# A nanobody against thioredoxin

The target is thioredoxin from Bacteria candidate phyla.

Target sequence: MILLTDENFKEEIQNSQKPMLVDFWSAHCLPCFMLFPVLEKLSEEYKDRALFAKLNIDESPNTARDYEIDRIPLVLLFKEGKLAGGFVGFQPEETVKEWLEKNLAQ

Starting nanobody, numbered sequentially rather than by an antibody scheme: QVKLEESGGGLVQAGGSLRLSCAASGRTSGIPFMGWFRQTPGKERELVAAINIGDGATHYADSVKGRFTISRDNAKSTVYLQMNSLKPEDTAVYYCAADATPLDDQYWGPGTQVTVSS

The two are predicted to dock like this:
């Protein structure tokens, strides 16, 4: 997965040639760590259709503030540099796949 | 409404083993995840290991993979951390944590000291 920070977030989102899914996480968040293997597996399965990225909100406070992140894990989907959807909280692989199929259809 | 109590910490020589226990009490049904974090003075808490209470899936920090094992006993509402091949850099306060879905507060125990002497 791509590592996003306050320094590269805007550039990576705006220059992405595919939809980009961003996982916002924190070092103290149990469900965040349980979601990582789900998204890592799906990042390989969906590599032709989307880019997968993660951002540690503890280390990138400006981006966390810009999106008013108050609950994690938060997963946001960006298409052509614009927010296109998202979900909050841990979701099992099947649920994330169903969500991706709906949100990547276009 | 969930209380966590750690036990099993102490002083051990490098290369030794310890087993930590975390007993959960109160409204424990439906807790999806439990885990262990550790903290040294002047540093942030870091994940050690996490477990899905329902299906037993685990996640480990790279620094402990192959040496530490997290496990559960759902009948006792308890998770364990088996720590083998301990090193001085494993010295820390170890905290149990539990996350109650759907976005309730993450609960913490008071912590237990683990000291690994060289």

All structures, and all judgments that a change strengthens, weakens or preserves binding, are computed rather than measured.

## CDR1 and CDR2 around target M34

Trial 1 makes the substitution A50L in CDR2, where the alanine rests against target M34. The predicted effect on binding is strongly unfavorable, and the starting design remains the parent, the best design so far. The variant cannot be placed reliably on the target. Leucine may need more room than this site offers.

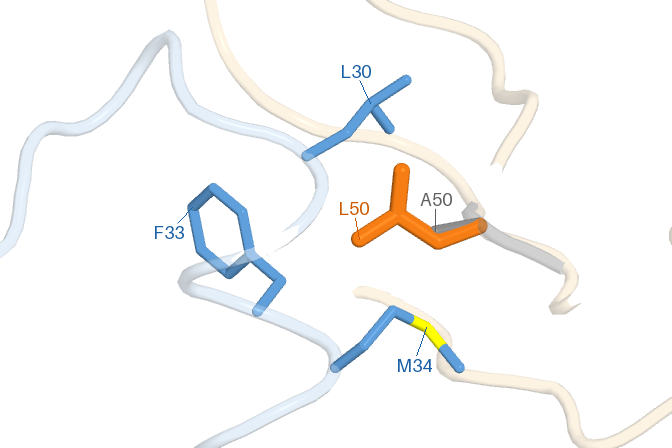
A50L laid onto the parent's pose near target L30, F33 and M34, with the old side chain gray, the new one orange and target residues blue. These views use one predicted model apiece and draw its polar contacts as dashes; a bond that most other predictions lack is treated as absent in the text.

Trial 2 makes F33W in CDR1, replacing a ring that lies against target L30, P31, M34 and F90. In short, much worse binding is likely. No dependable arrangement of the complex emerges, perhaps because the larger indole does not fit among these nonpolar side chains.

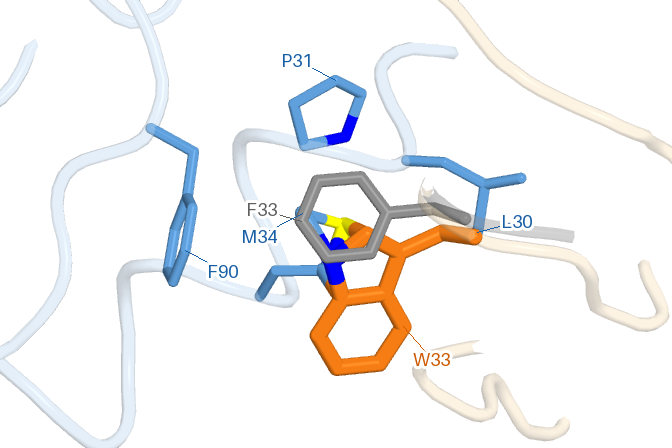
Binder F33W with target L30, P31, M34 and F90.

Trial 3 makes N52I in CDR2, where the asparagine only grazes target M34. Afterward, the binder is predicted to hold on more loosely than the parent. The isoleucine packs against target M34 and F90, and binder H59 also reaches target M34. These added contacts do not explain the decline.

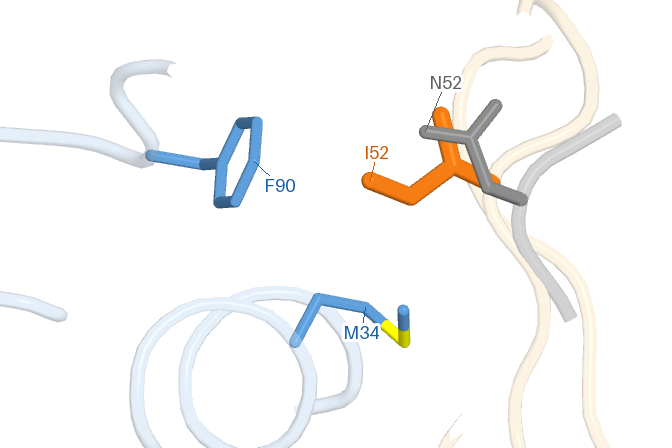
Binder N52I with target M34 and F90.

Trial 4 combines M34I in CDR1 with A50I. The binder's own M34 brushes target L30, while its A50 touches target M34. The computed effect on binding is unfavorable. Binder I34 stays marginal, and I50 meets target L30, F33 and M34. Binder D99 gains a hydrogen bond to the backbone of target L30, and binder W108 reaches target H28. However, binder Q106 loses its bond and packing with target L30, and binder H59 leaves target F33. Bulk at position 50 may shift the interface, though neither substitution is tested alone.

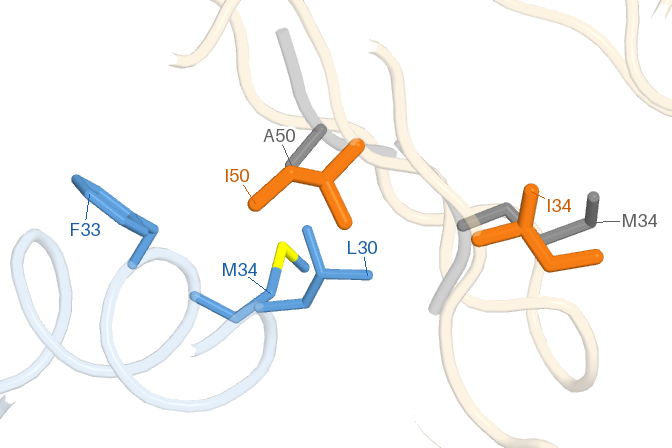
Binder A50I and M34I with target L30, F33 and M34.

## The loops around target L30 and P31

Trial 5 makes Q106P in CDR3. The glutamine hydrogen-bonds to the backbone of target H28 and L30 and leans on that leucine. The likely result is no real change in binding, and the parent is kept. Proline cannot donate those bonds and scarcely reaches target H28. New contacts, from binder L103 to target D70 and binder W108 to target H28, may compensate.

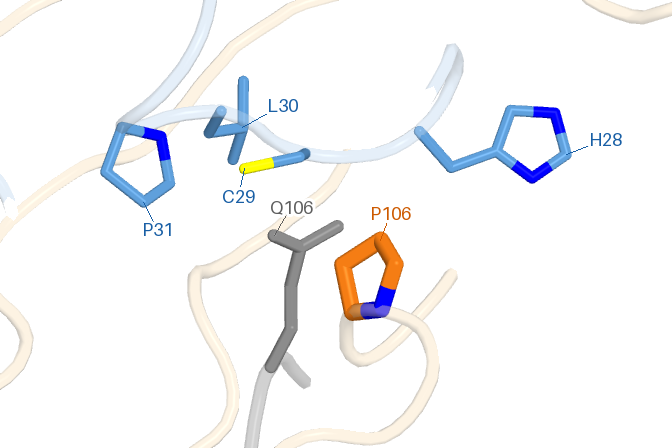
Binder Q106P with target H28, C29, L30 and P31.

Trial 6 makes F33A, removing the binder ring that touches target L30, P31, M34 and F90. The modelled hold on the target is far looser than the parent's, and no trustworthy pose is found. A methyl group presumably leaves too much of this hydrophobic patch uncovered.

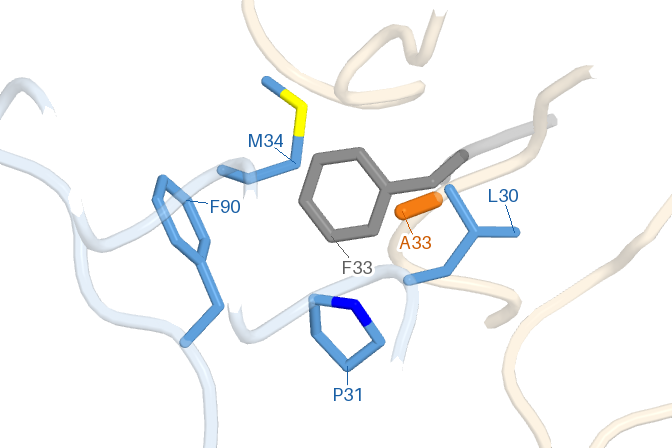
Binder F33A with target L30, P31, M34 and F90.

Trial 7 makes D99S in CDR3, where the aspartate sits against target L30 and P31. The predicted effect on binding is favorable, and this variant becomes the parent. Serine keeps the contact with target L30. Farther along the loop, binder T101 now packs against target F90 and hydrogen-bonds to its backbone, while binder P102 meets target R71. A small, neutral side chain probably costs less to bury here than a carboxylate and may let the loop settle.

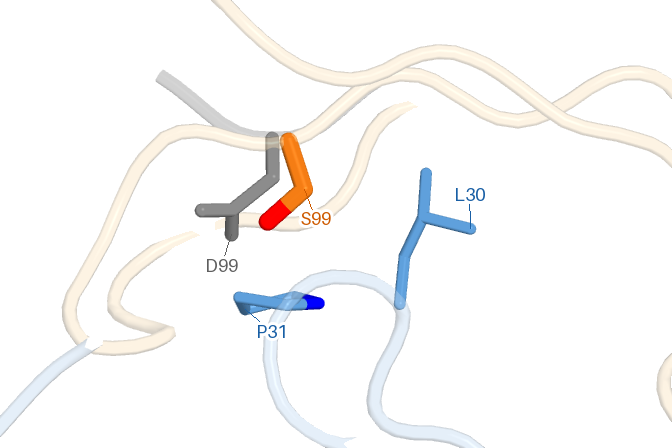
Binder D99S with target L30 and P31.

Trial 8 pairs P32L in CDR1 with N52Y. The proline has no lasting target contact, and the asparagine skims target M34. In brief, binding is likely much worse. Neither new side chain adds contact, and binder T101 and P102 lose their recent links to target F90 and R71. The effect seems to travel indirectly to CDR3, and it cannot be assigned to either substitution.

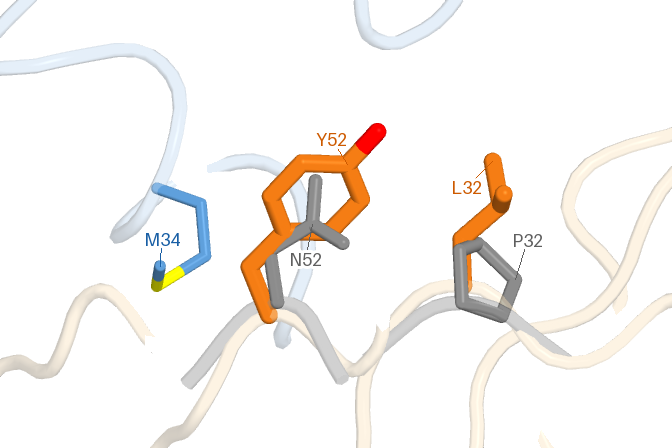
Binder N52Y and P32L with target M34.

Trial 9 makes A97G at the base of CDR3, where the alanine lies only lightly against target L30 in this parent. With glycine, the binder is expected to hold on more loosely. The light contact persists, but binder L103 comes away from target P31. Added flexibility may weaken the loop's support.

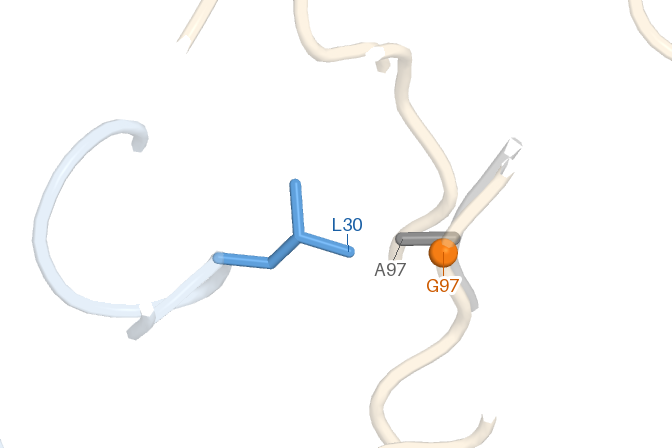
Binder A97G with target L30.

## CDR3 between target R71 and H28

Trial 10 makes P102E in CDR3, where the proline contacts target R71, V88 and G89. The computed effect on binding is favorable, so the substitution joins D99S in the parent. The glutamate forms a salt bridge with target R71. Binder T101 adds packing against target G89, and its hydrogen bond to target F90 now runs between backbones. Binder L103 trades target P31 for H28, and binder A50 leaves target M34. Charge pairing is the likeliest benefit, perhaps helped by release from proline's backbone constraint.

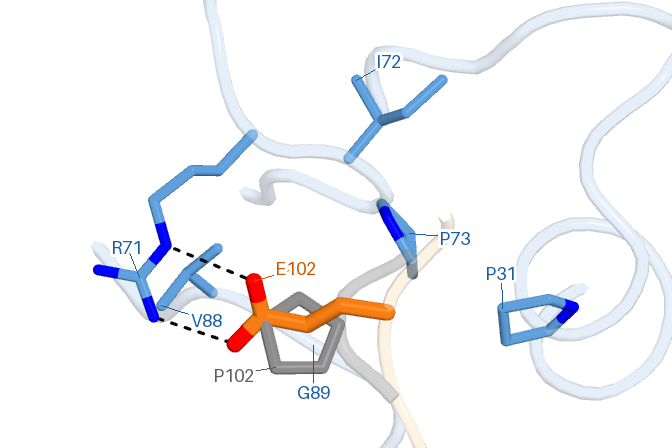
Binder P102E with target P31, R71, I72, P73, V88 and G89.

Trial 11 makes Q106F, at the glutamine that still bonds to the backbone of target H28 and L30 and packs against the latter. Put briefly, much worse binding is likely. The ring touches target L30 but forms neither bond. Binder E102 gains target V88, while binder S99, T101 and L103 lose target P31, G89 and H28, respectively. Since proline is tolerated without those bonds in an earlier parent, the ring's bulk may be the greater problem.

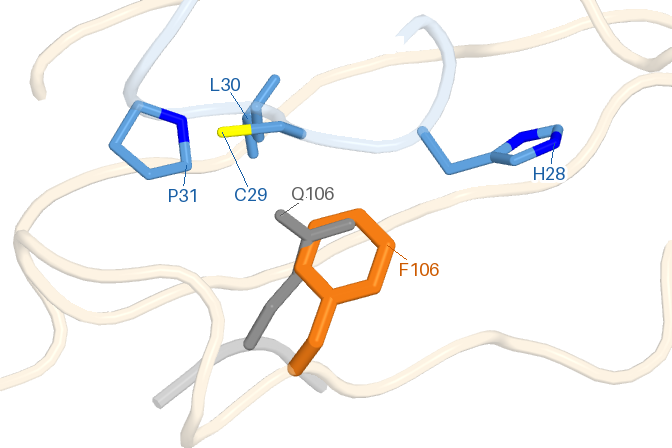
Binder Q106F with target H28, C29, L30 and P31.

## In and around the target's L30 to M34 patch

Trial 12 combines I51V in CDR2 with S99H. The isoleucine hardly meets target M34, and the serine rests on target L30 and P31. After both changes, the predicted grip is looser than the parent's. The new residues keep those contacts, but binder T101 loses its packing with target G89 and F90 and its backbone bond to the latter. The larger histidine may displace CDR3.

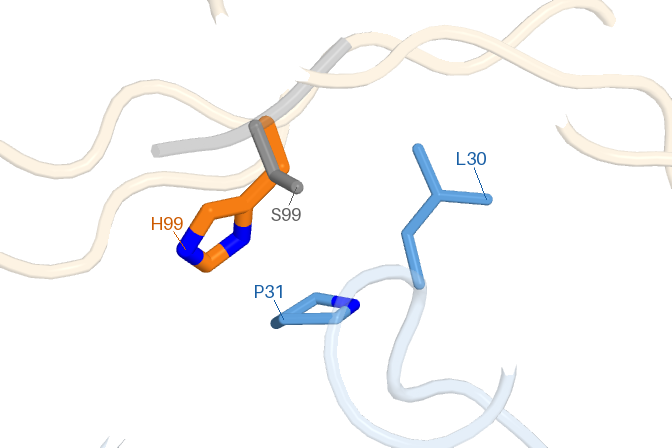
Binder S99H with target L30 and P31.

Trial 13 makes I51V alone, at the same glancing contact with target M34. The predicted effect on binding is essentially nil, and the substitution is not carried forward. Valine touches the target just as faintly, which points to S99H as the cause of the previous decline.

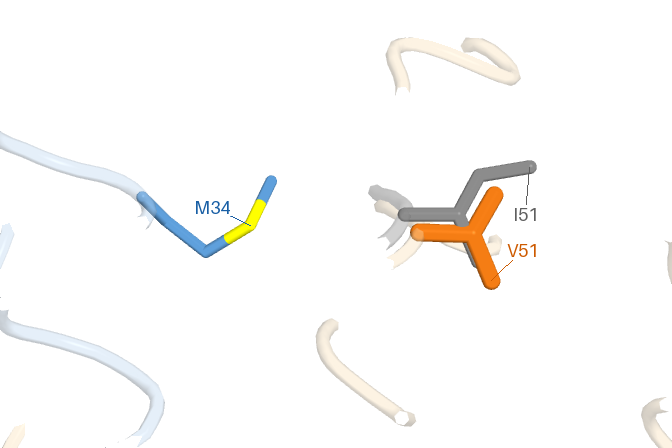
Binder I51V with target M34.

Trial 14 makes F33V, again replacing the binder ring that spans target L30, P31, M34 and F90. The upshot is likely worse binding. Valine retains target L30 and M34 but misses P31 and F90. Binder A50 and E102 pick up target M34 and V88, respectively, and binder L103 loses target H28. Nonpolar character apparently is not enough without the ring's reach.

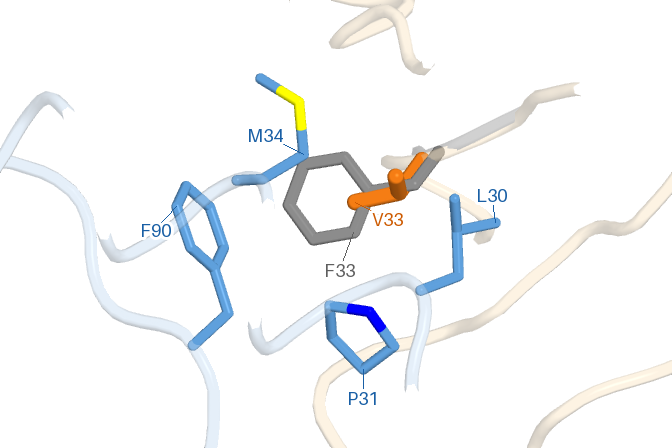
Binder F33V with target L30, P31, M34 and F90.

Trial 15 makes S99R, at the serine lying against target L30 and P31. This binder is modelled as holding on far more loosely than the parent. Arginine touches target P31 and hydrogen-bonds to the backbone of target I72, but binder T101 loses its links to target G89 and F90. The resemblance to histidine suggests that a large residue here pushes the loop out of place.

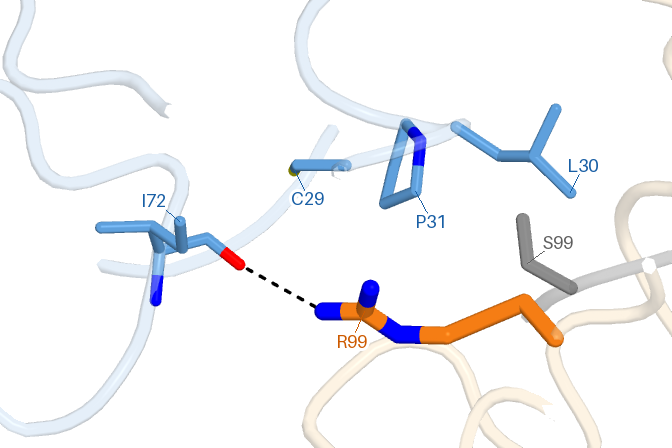
Binder S99R with target C29, L30, P31 and I72.

Trial 16 combines G30S and P32L, at CDR1 positions with no persistent target contact. In short, better binding is likely, and both substitutions enter the parent. Neither new residue engages the target steadily. Binder E102 gains target V88 and binder S99 loses target L30, shifts that do not readily explain the gain. CDR1 may adopt a more suitable shape, but neither substitution can be credited alone.

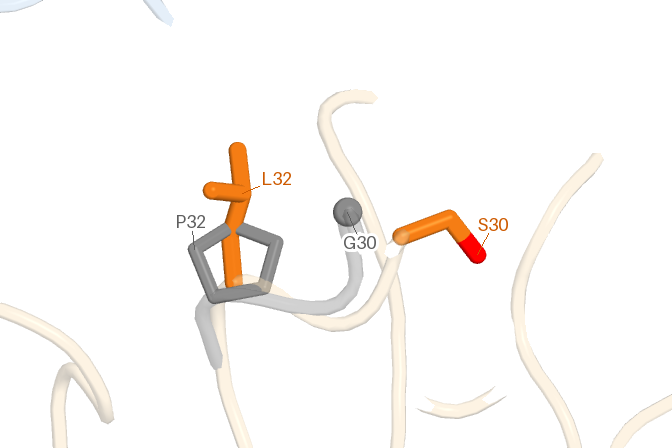
Binder P32L and G30S, with no target residue near enough to be drawn.

Trial 17 makes F33E, putting a carboxylate where the binder's ring meets target L30, P31, M34 and F90. Much worse binding is the likely result, and the parent stands. Glutamate keeps only target L30. Binder A50 regains target M34, but binder T101 detaches from target G89 and F90. A charge is probably costly against this nonpolar surface.

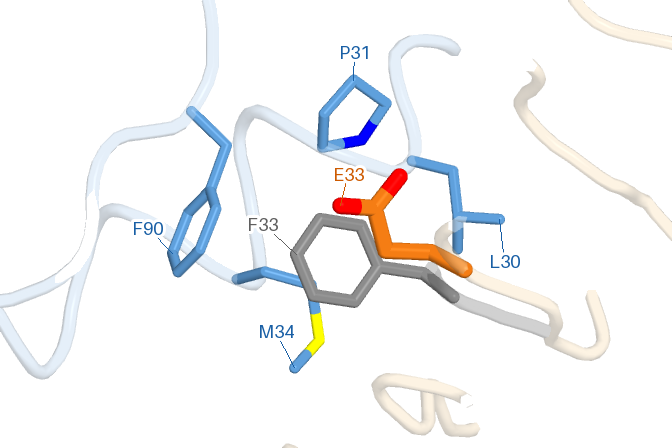
Binder F33E with target L30, P31, M34 and F90.

## The whole interface

The best design carries G30S, P32L, D99S and P102E. It is predicted to bind far better than the starting nanobody, with a confidently modelled interface.

Final sequence: QVKLEESGGGLVQAGGSLRLSCAASGRTSSILFMGWFRQTPGKERELVAAINIGDGATHYADSVKGRFTISRDNAKSTVYLQMNSLKPEDTAVYYCAASATELDDQYWGPGTQVTVSS

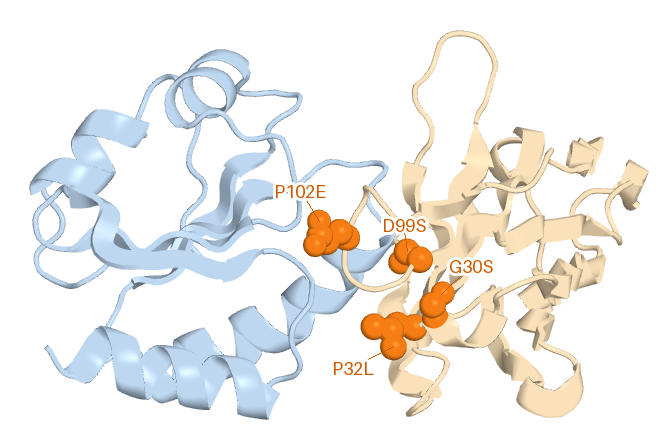
The final complex, with the target pale blue, the binder pale orange and the side chains that differ from the start as orange spheres.

The predictions favor phenylalanine at binder position 33, covering target L30, P31, M34 and F90. The smaller, larger and charged replacements tried all fare worse. Framework residues, never varied here, extend the interface: binder F37 meets target H28, L30 and F33, binder L47 meets target F33, and binder W108 meets target H28.

In CDR3, they favor a small, neutral serine at 99 and a glutamate at 102 to pair with target R71. Binder T101 and L103 form backbone hydrogen bonds with target F90 and I72, respectively. Glutamine at 106 bonds to the backbone of target H28 and L30, although proline does about as well in the starting design. In CDR1, S30 and L32 are favored as a pair despite lacking steady target contact.

The predictions argue against large residues at binder position 99, phenylalanine at 106 and glycine at 97. Bulkier hydrophobic residues at 50 and 52 also look unpromising, though part of that evidence comes from paired substitutions. Extra contacts alone do not ensure better predicted binding, and every variant that pulls binder T101 off target F90 fares worse than its parent.